The starting design is a 79-residue minibinder that lays a four-stranded sheet and a loop against its target, an LVIVD repeat-containing protein from Bacteroidota. The target sequence shown may be just one domain.

Target: MKKNYILVLAGLAIAFSSCNQANLKRDAVWVPVYKDKTEARVILNLPAQQVRSGGKIYAYGNYIFQLEQNQGIHVYRLDDKKPVPVKFIQVYGAQEIAIKDNLIYTNNFKDIVVLNASNPQEVAVESRIPGAFDMNTFELLPPSKGYFQCIDTTKGMLIGWEKQDNVEAACIY

Starting design: DKVLKKFKKKEKVKEILSAKSFSPKYDGKTKYLYLVYYLDKDGNKKIALIFYEKDKNEFTVHQLGKKYPQEEKTYYLDD

Folding the sequences together gives this model.
């Protein structure tokens, strides 16, 4: 008269109940990069930089402009039909670019920034239109789907993403 | 507004949600920038910059959000 209660194995399911899922470390996690709000508004002509995760490409005259999402614009000169990197225009939060009449229209977060590119290797800020874009215009998502650390706007302005291993992540895209 | 009316017709816009116009600093007083939020014919939300040249009676549309360089489209107000 022994009732076989082998079903006591039900305790094994509790061991995987995910009671600390928020503490799980993961590989290939997108981690936000923040910049101080005041510094994030500064627009600079910098030496050419390596492309990290290249974006939209715009040809204009004898130049090519390539967006580096959230960081700025790569500038190439066409030498014998070959693009030669010559400058990088730092524009934090940049996600769009348009070019008309030697003017570059881009965004510094929600602001429209108009850059005089009569000399594409030494652009100047022609004008700024503060808050031109609506708040939800530019979604702040990682470059690719996967786990990411959730954005915390108290840490500054989002200027990019870095992929890291062995870190906690609570957001998924 | 004749620019927005022509834009709506030519780009088959279902609805303009908002439009702002700006005069970027040029030495000319005949060039304007529009920022337009709209619904396309399929009801999708879109954003465009419109470069309006009053002296030429024309405007050029640059649709935002495209992954690759976009073909510029120029429209004339005098058809």
């Amino acid at each position: 008269m022994k009732k076989n209660y082998i079903l006591v194995l039900a305790g094994l399911a509790i061991a995987f109940s995910s009671c600390n899922q928020a503490n799980l470390k993961r590989d290939a996690v997108w981690v936000p990069v923040y910049k101080d709000k005041t510094e994030a508004r500064v627009i600079l002509n910098l030496p050419a930089q390596q492309v990290r995760s290249g974006g939209k490409i715009y040809a204009y005259g004898n130049y090519i402009f390539q967006l580096e999402q959230n960081q700025g614009i790569h500038v190439y000169r066409l030498d014998d039909k070959k693009p030669v990197p010559v400058k990088f225009i730092q524009v934090y939060g940049a996600q769009e670019i348009a070019i008309k009449d030697n003017l570059i229209y881009t965004n510094n977060f929600k602001d429209i920034v108009v850059l005089n590119a009569s000399n594409p290797q030494e652009v100047a800020v022609e004008s700024r239109i503060p808050g031109a874009f609506d708040m939800n215009t530019f979604e702040l998502l990682p470059p690719s789907k996967g786990y990411f650390q959730c954005i915390d706007t108290t840490k500054g302005m989002l200027i990019g993403w870095e992929k890291q291993d062995n870190v906690e992540a609570a957001c998924i895209y | 507004d004749k620019v927005l009316k022509k834009f709506k017709k030519k780009e088959k816009v279902k609805e303009i949600l908002s439009a702002k116009s700006f005069s970027p600093k040029y030495d000319g007083k005949t060039k304007y920038l529009y920022l337009v939020y709209y619904l396309d014919k399929d009801g999708n939300k879109k954003i465009a910059l419109i470069f309006y040249e009053k002296d030429k009676n024309e405007f050029t549309v640059h649709q935002l959000g495209k992954k690759y360089p976009q073909e510029e489209k120029t429209y004339y107000l005098d058809d």

The binder's first strand rests Phe22 and Tyr26 on target Ile129 and Leu103. Its middle strands cover target Tyr105 and reach the loop from Ala132 to Thr137, while its fourth strand and the following loop lie by target Tyr58 and Glu96. All structures and outcomes here are computed, not measured, with each effect drawn from comparing modelled interfaces.

## Mutant 1

Where does F51H+K66V+Q70G stand relative to the starting design in binding the target?

Prediction: Ahead of it. Binder His51 keeps the phenylalanine's contacts with target Lys100 and Tyr105 but leaves Ala98. A polar ring may suit those polar-tipped neighbours. The two loop positions contribute little contact before or after, while binder Tyr26 gains packing on target Tyr105, Val114 and Glu126. No substitution can be credited alone, and all three enter the running best.

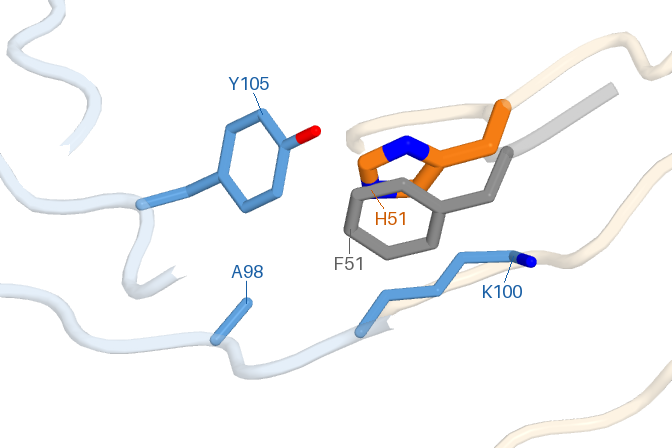
F51H beside target Ala98, Lys100 and Tyr105, with the old side chain gray, the new one orange and target residues blue. Only one of the repeated predictions is pictured each time, with dashes for its possible hydrogen bonds; the text follows the consensus of the predictions, so the two can differ.

## Mutant 2

What does K20E+L64P+P69A do to binding?

Prediction: It weakens binding greatly, leaving no reliable pose. In the running best, binder Lys20 bonds to the target's Ala132 backbone and pairs with Asp134, which glutamate would probably repel. Proline may also distort the binder loop where Leu64 rests on target Glu96 and Phe133.

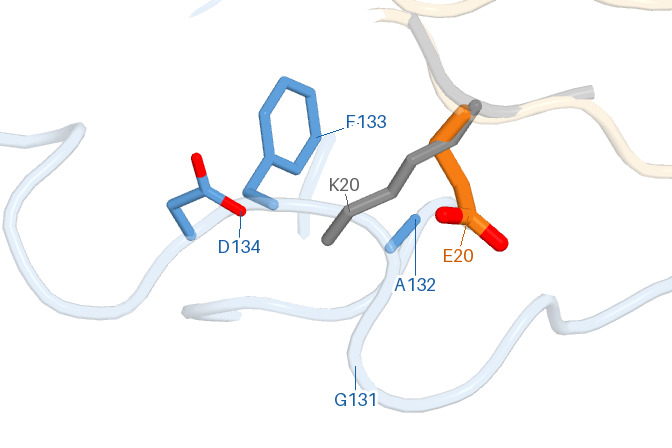
K20E, laid onto the earlier pose, near target Ala132 and Asp134.

## Mutant 3

Could L49F+T60S cost the binder some of its grip?

Prediction: Yes, the grip loosens. On the binder's third strand, Phe49 reaches beyond target Tyr105 to Ala98 and Ile112, but binder Tyr26 loses its hold on Tyr105 and Val114, perhaps through crowding. Binder Ser60, lacking threonine's methyl group, only grazes target Lys100.

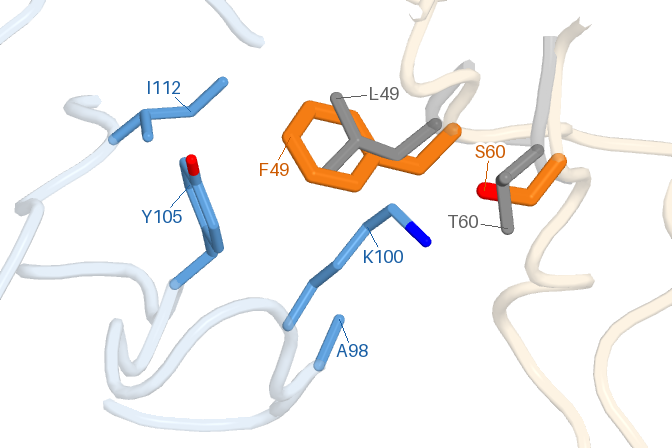
L49F+T60S with target Ala98, Lys100, Tyr105 and Ile112.

## Mutant 4

Where does P24L+Y26M+Y37F stand relative to the running best?

Prediction: Far behind. Binder Leu24 meets target Ile129 as proline did, but Met26 keeps only Leu103 and Glu126 from the tyrosine's broad patch. On the second strand, binder Phe37 lacks the hydroxyl that bonded to the target's Asp134 backbone and Thr137. Either lost tyrosine could explain the drop.

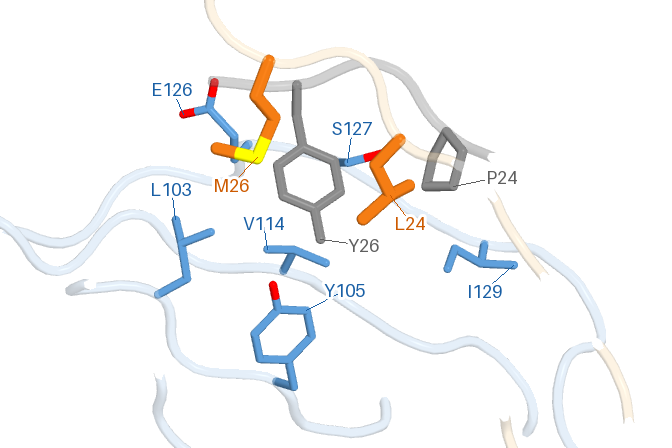
Y26M and P24L against target Leu103, Tyr105, Glu126 and Ile129.

## Mutant 5

How does Y26F+E53D affect binding?

Prediction: It weakens binding sharply. Binder Phe26 retains most of the tyrosine's packing but loses both the hydrogen bond and the contact with target Tyr105. The shorter Asp53 on the binder gives up a salt bridge to target Lys100, though it also escapes the like-charged Asp101. Both losses may matter.

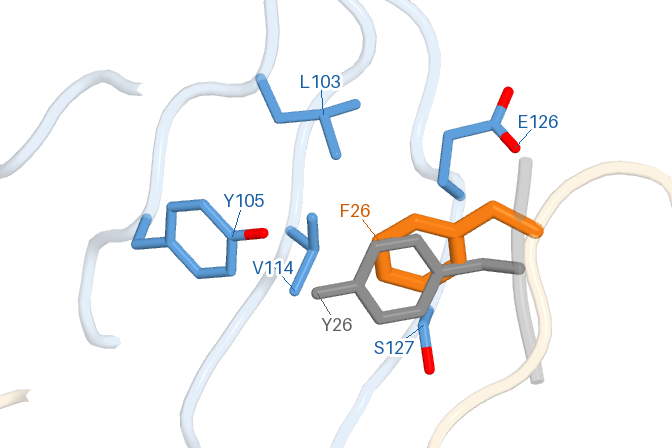
Y26F among target Leu103, Tyr105, Val114, Glu126 and Ser127.

## Mutant 6

Could Y26E+H62W+E72F loosen the binder's hold?

Prediction: Yes, considerably. Binder Glu26 only brushes target Leu103 and Glu126, and an acid seems ill suited to a greasy patch with an acidic edge. Binder Trp62 extends from target Ala98 to Lys100 and Tyr105, evidently without compensating. Binder position 72 stays marginal.

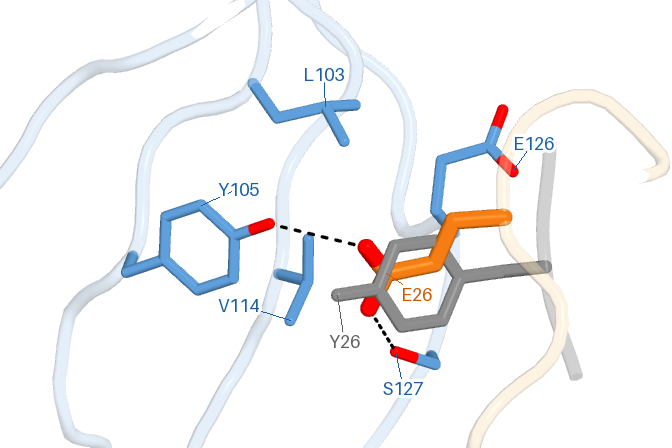
Y26E near target Leu103, Tyr105 and Glu126.

## Mutant 7

How does Y37F+P69F compare with the running best?

Prediction: It falls far behind. Binder Phe69 finds target Ile57, where proline had no lasting contact. Binder Phe37, however, loses all the tyrosine's links to target Asp134 and Thr137, and binder Tyr26 parts from target Tyr105. This second setback with Y37F suggests that the hydroxyl anchors the target loop.

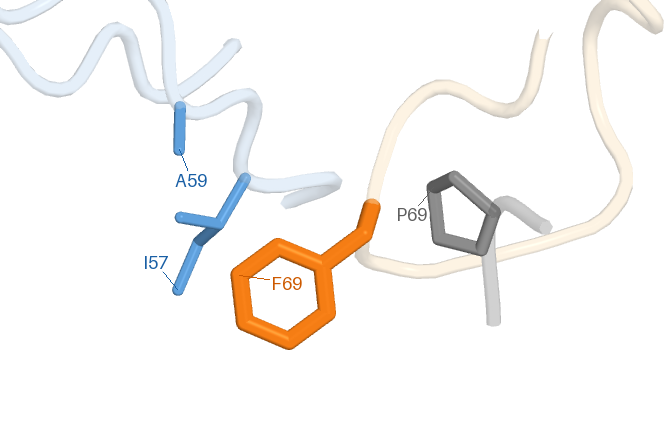
P69F near target Ile57 and Ala59, with the old binder laid onto the new pose.

## Mutant 8

What does P24F+P69G do to binding?

Prediction: It strengthens binding. Where proline touched target Ile129, binder Phe24 spreads over Leu103, Tyr105, Val114 and Ser127, taking over part of binder Tyr26's patch. Tyr26 loses its bond to target Tyr105, so that bond appears dispensable here.

Binder Gly69, flexible and bearing the amide hydrogen that proline lacks, forms a backbone hydrogen bond with target Ile57. Nearby, binder His62 and Gln63 gain bonds to target Tyr58 and Lys56. Either substitution may help, and both join the running best.

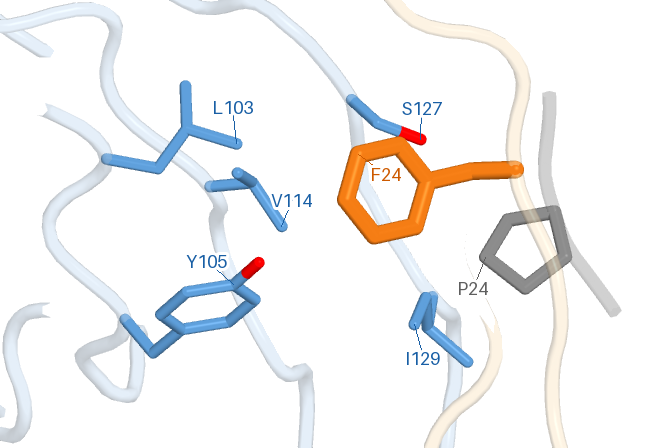
P24F with target Leu103, Tyr105, Val114, Ser127 and Ile129.

## Mutant 9

Could H51F+E53A+V66I cost the binder some grip?

Prediction: No, the grip stays about the same. Binder Phe51 trades histidine's hydrogen bond to target Tyr105 for packing on Ala98. Binder Ala53 removes a like charge beside target Asp101, and Ile66 remains peripheral. Small gains and losses may cancel, and the running best is unchanged.

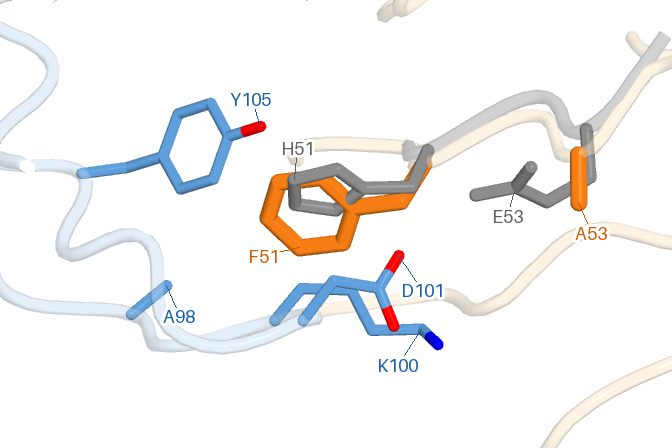
H51F+E53A beside target Ala98, Lys100, Asp101 and Tyr105.

## Mutant 10

Where does F22Y+Q63E stand against the running best?

Prediction: Behind it. Binder Tyr22 covers target Ile129 and Ala132 as phenylalanine did, but the binder's Lys20 loses its bond to Ala132. Across the interface, binder Glu63 loses the backbone bond to target Lys56, and binder Lys67 and Tyr68 release target Ile57. Small shifts may be unsettling both edges.

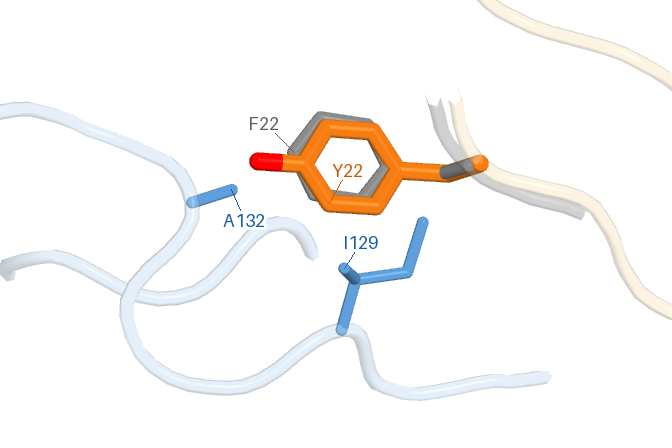
F22Y against target Ile129 and Ala132.

## Mutant 11

What effect does F22E+G69A have on binding?

Prediction: It weakens binding. Binder Glu22 keeps target Ile129 but loses Ala132, placing a charge on a nonpolar spot. Binder Ala69 touches target Tyr58 but gives up glycine's backbone bond to Ile57, and neighbouring bonds disappear too. Even a methyl group may disturb this loop's fit.

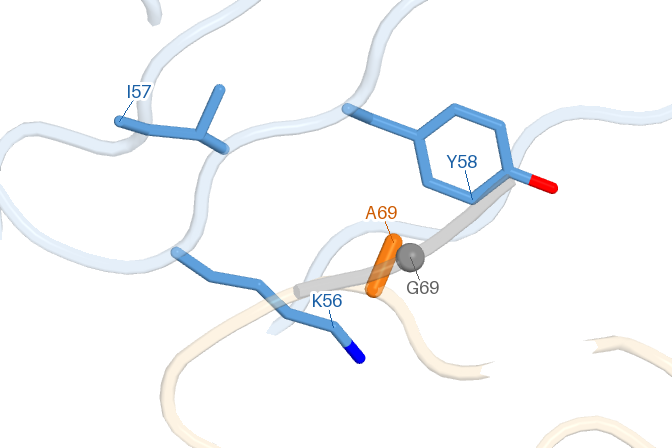
G69A alongside target Lys56, Ile57 and Tyr58.

## Mutant 12

Could K20L+Y37R+G70Y weaken the binder's grip?

Prediction: Yes, severely. Binder Leu20 cannot make lysine's bonds to target Ala132 and Asp134, and Arg37 preserves only the bond to Thr137. Binder Tyr70 gains packing on target Tyr58, but the binder loop lets go of Ile57. Both ends of the interface seem to suffer.

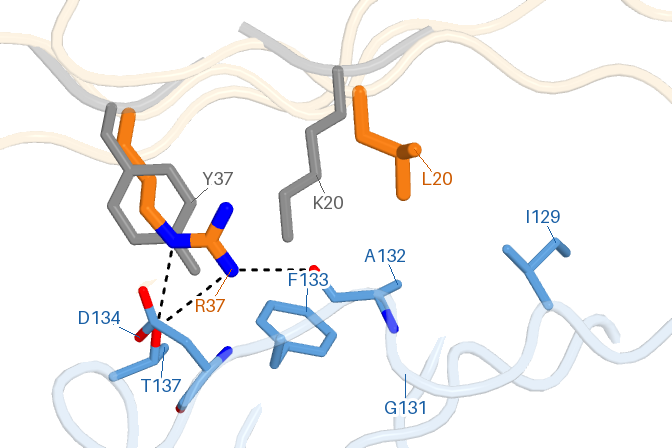
Y37R and K20L near target Ala132, Asp134 and Thr137.

## Mutant 13

How does F22Y+L35Y+L64N rank against the running best?

Prediction: Far behind, with no dependable pose from which to read new contacts. In the running best, binder Leu35 and Leu64 both rest on target Phe133. A bulkier residue at one and a polar residue at the other may spoil that hydrophobic fit, and F22Y could contribute.

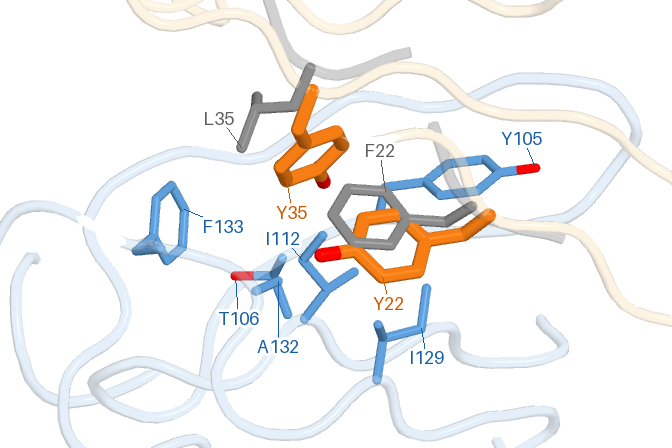
L35Y and F22Y with target Ile129, Ala132 and Phe133.

## Mutant 14

What does Y26R+Y37W do to binding?

Prediction: It weakens binding greatly, and the pose shifts. Binder Arg26 keeps target Leu103 and bonds to the Asp101 backbone. Binder Trp37 leaves target Asp134 and Thr137 for a patch including Glu96, Phe133 and Phe138, while binder Lys20 loses its salt bridge. The new packing apparently cannot replace these polar anchors.

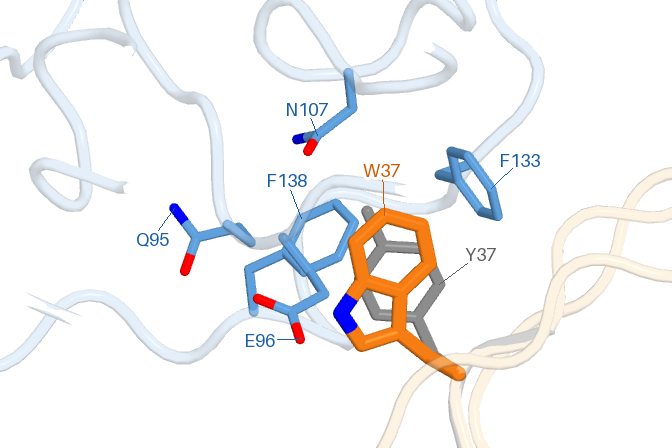
Y37W among target Glu96, Phe133 and Phe138, with the old binder laid onto the new pose.

## Mutant 15

Could Y26M+K31P cost the binder some of its hold?

Prediction: Yes, a great deal. Binder Met26 touches target Leu103 and Glu126 just as tyrosine did, but Pro31 loses lysine's salt bridge to target Asp101. Proline may also distort the binder's second strand, which could explain why binder Phe24 slips off target Leu103.

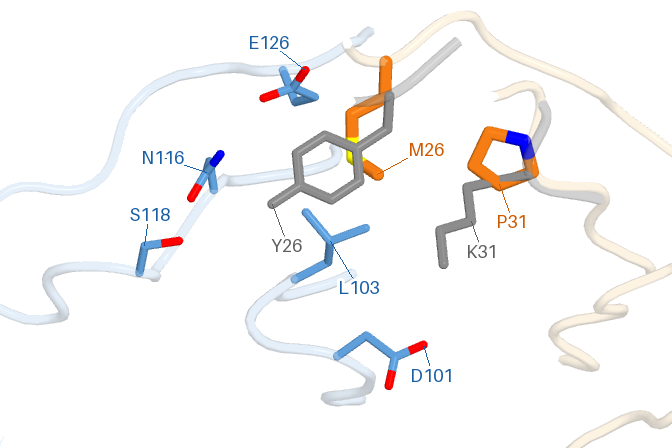
Y26M+K31P near target Asp101, Leu103 and Glu126.

## Mutant 16

Where does F22R+F24W stand relative to the running best?

Prediction: Far behind. Binder Arg22 keeps target Ile129 but loses Ala132, and Trp24 keeps Tyr105, Val114 and Ser127 but loses Leu103. Added charge and bulk may fit this largely nonpolar surface poorly, though the modest contact changes do not fully explain so large a drop.

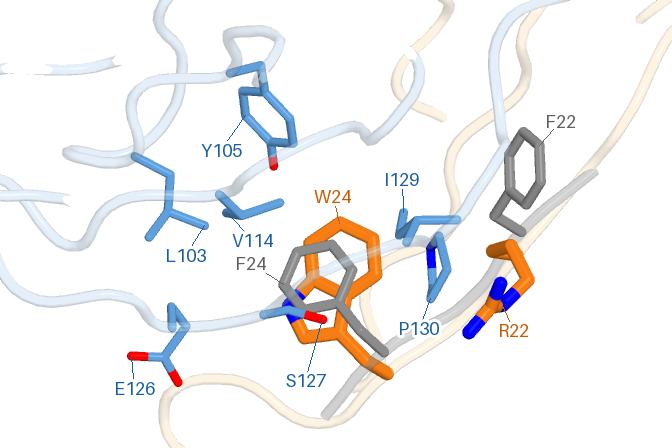
F24W and F22R with target Leu103, Tyr105, Val114 and Ile129.

## Mutant 17

How does K20L+K67Y affect binding?

Prediction: It weakens binding sharply. Binder Leu20 again forfeits the bonds to target Ala132 and Asp134. Binder Tyr67 loses the backbone bond that Lys67 made with target Ile57, and binder Gln63 and Glu72 release target Lys56 and Tyr58. The recurring losses with substitutions at Lys20 suggest that its positive charge matters.

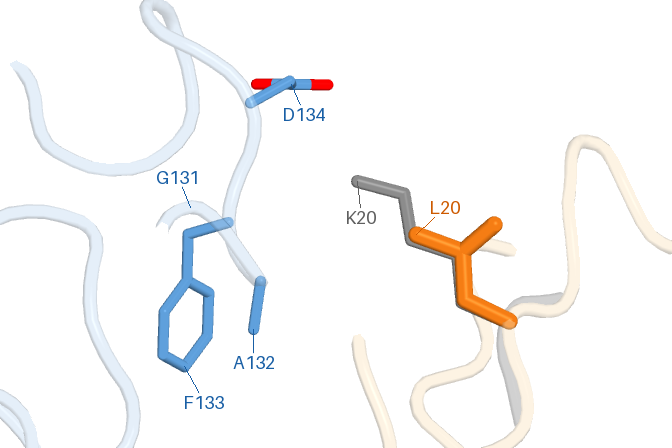
K20L beside target Ala132 and Asp134.

## What does this target want from a binder?

The best design overall is mutant 8, which carries F51H+K66V+Q70G and P24F+P69G. It has a confidently modelled interface and is predicted to bind far better than the starting design.

Final design: DKVLKKFKKKEKVKEILSAKSFSFKYDGKTKYLYLVYYLDKDGNKKIALIHYEKDKNEFTVHQLGVKYGGEEKTYYLDD

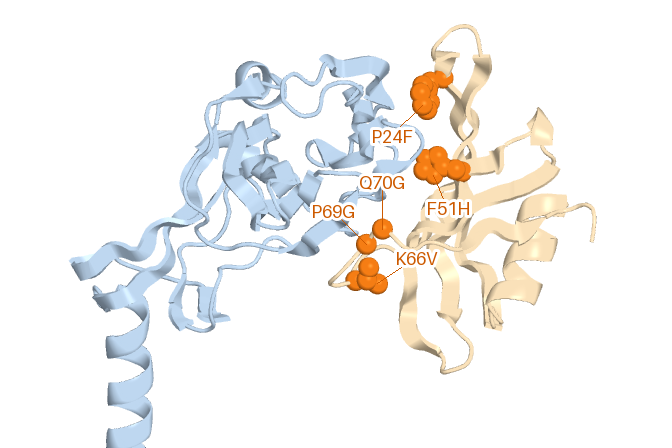
The final complex, with the target pale blue, the binder pale orange and side chains that differ from the start as orange spheres.

The predictions favor an aromatic first strand on the binder: Phe22 over target Ile129 and Ala132, Phe24 across Leu103, Tyr105 and Val114, and Tyr26 beside Leu103 and Glu126. They also favor polar anchors, with binder Lys20 and Tyr37 holding the target loop around Asp134, and Lys31 pairing with target Asp101.

In the middle, the favored binder residues are Leu35 and Leu64 against target Phe133, and Leu49 against Tyr105. Binder position 51 appears to accept histidine or phenylalanine. At the far edge, Gly69 seems to let the binder's backbone bond to target Ile57.

The predictions disfavor charges at binder positions 22 and 26, loss of the Lys20 charge or Tyr37 hydroxyl, proline at 31 or 64, and extra bulk that gains contacts at the expense of existing bonds. Because every mutant combines substitutions, these preferences remain inferences, firmest where the same position recurs.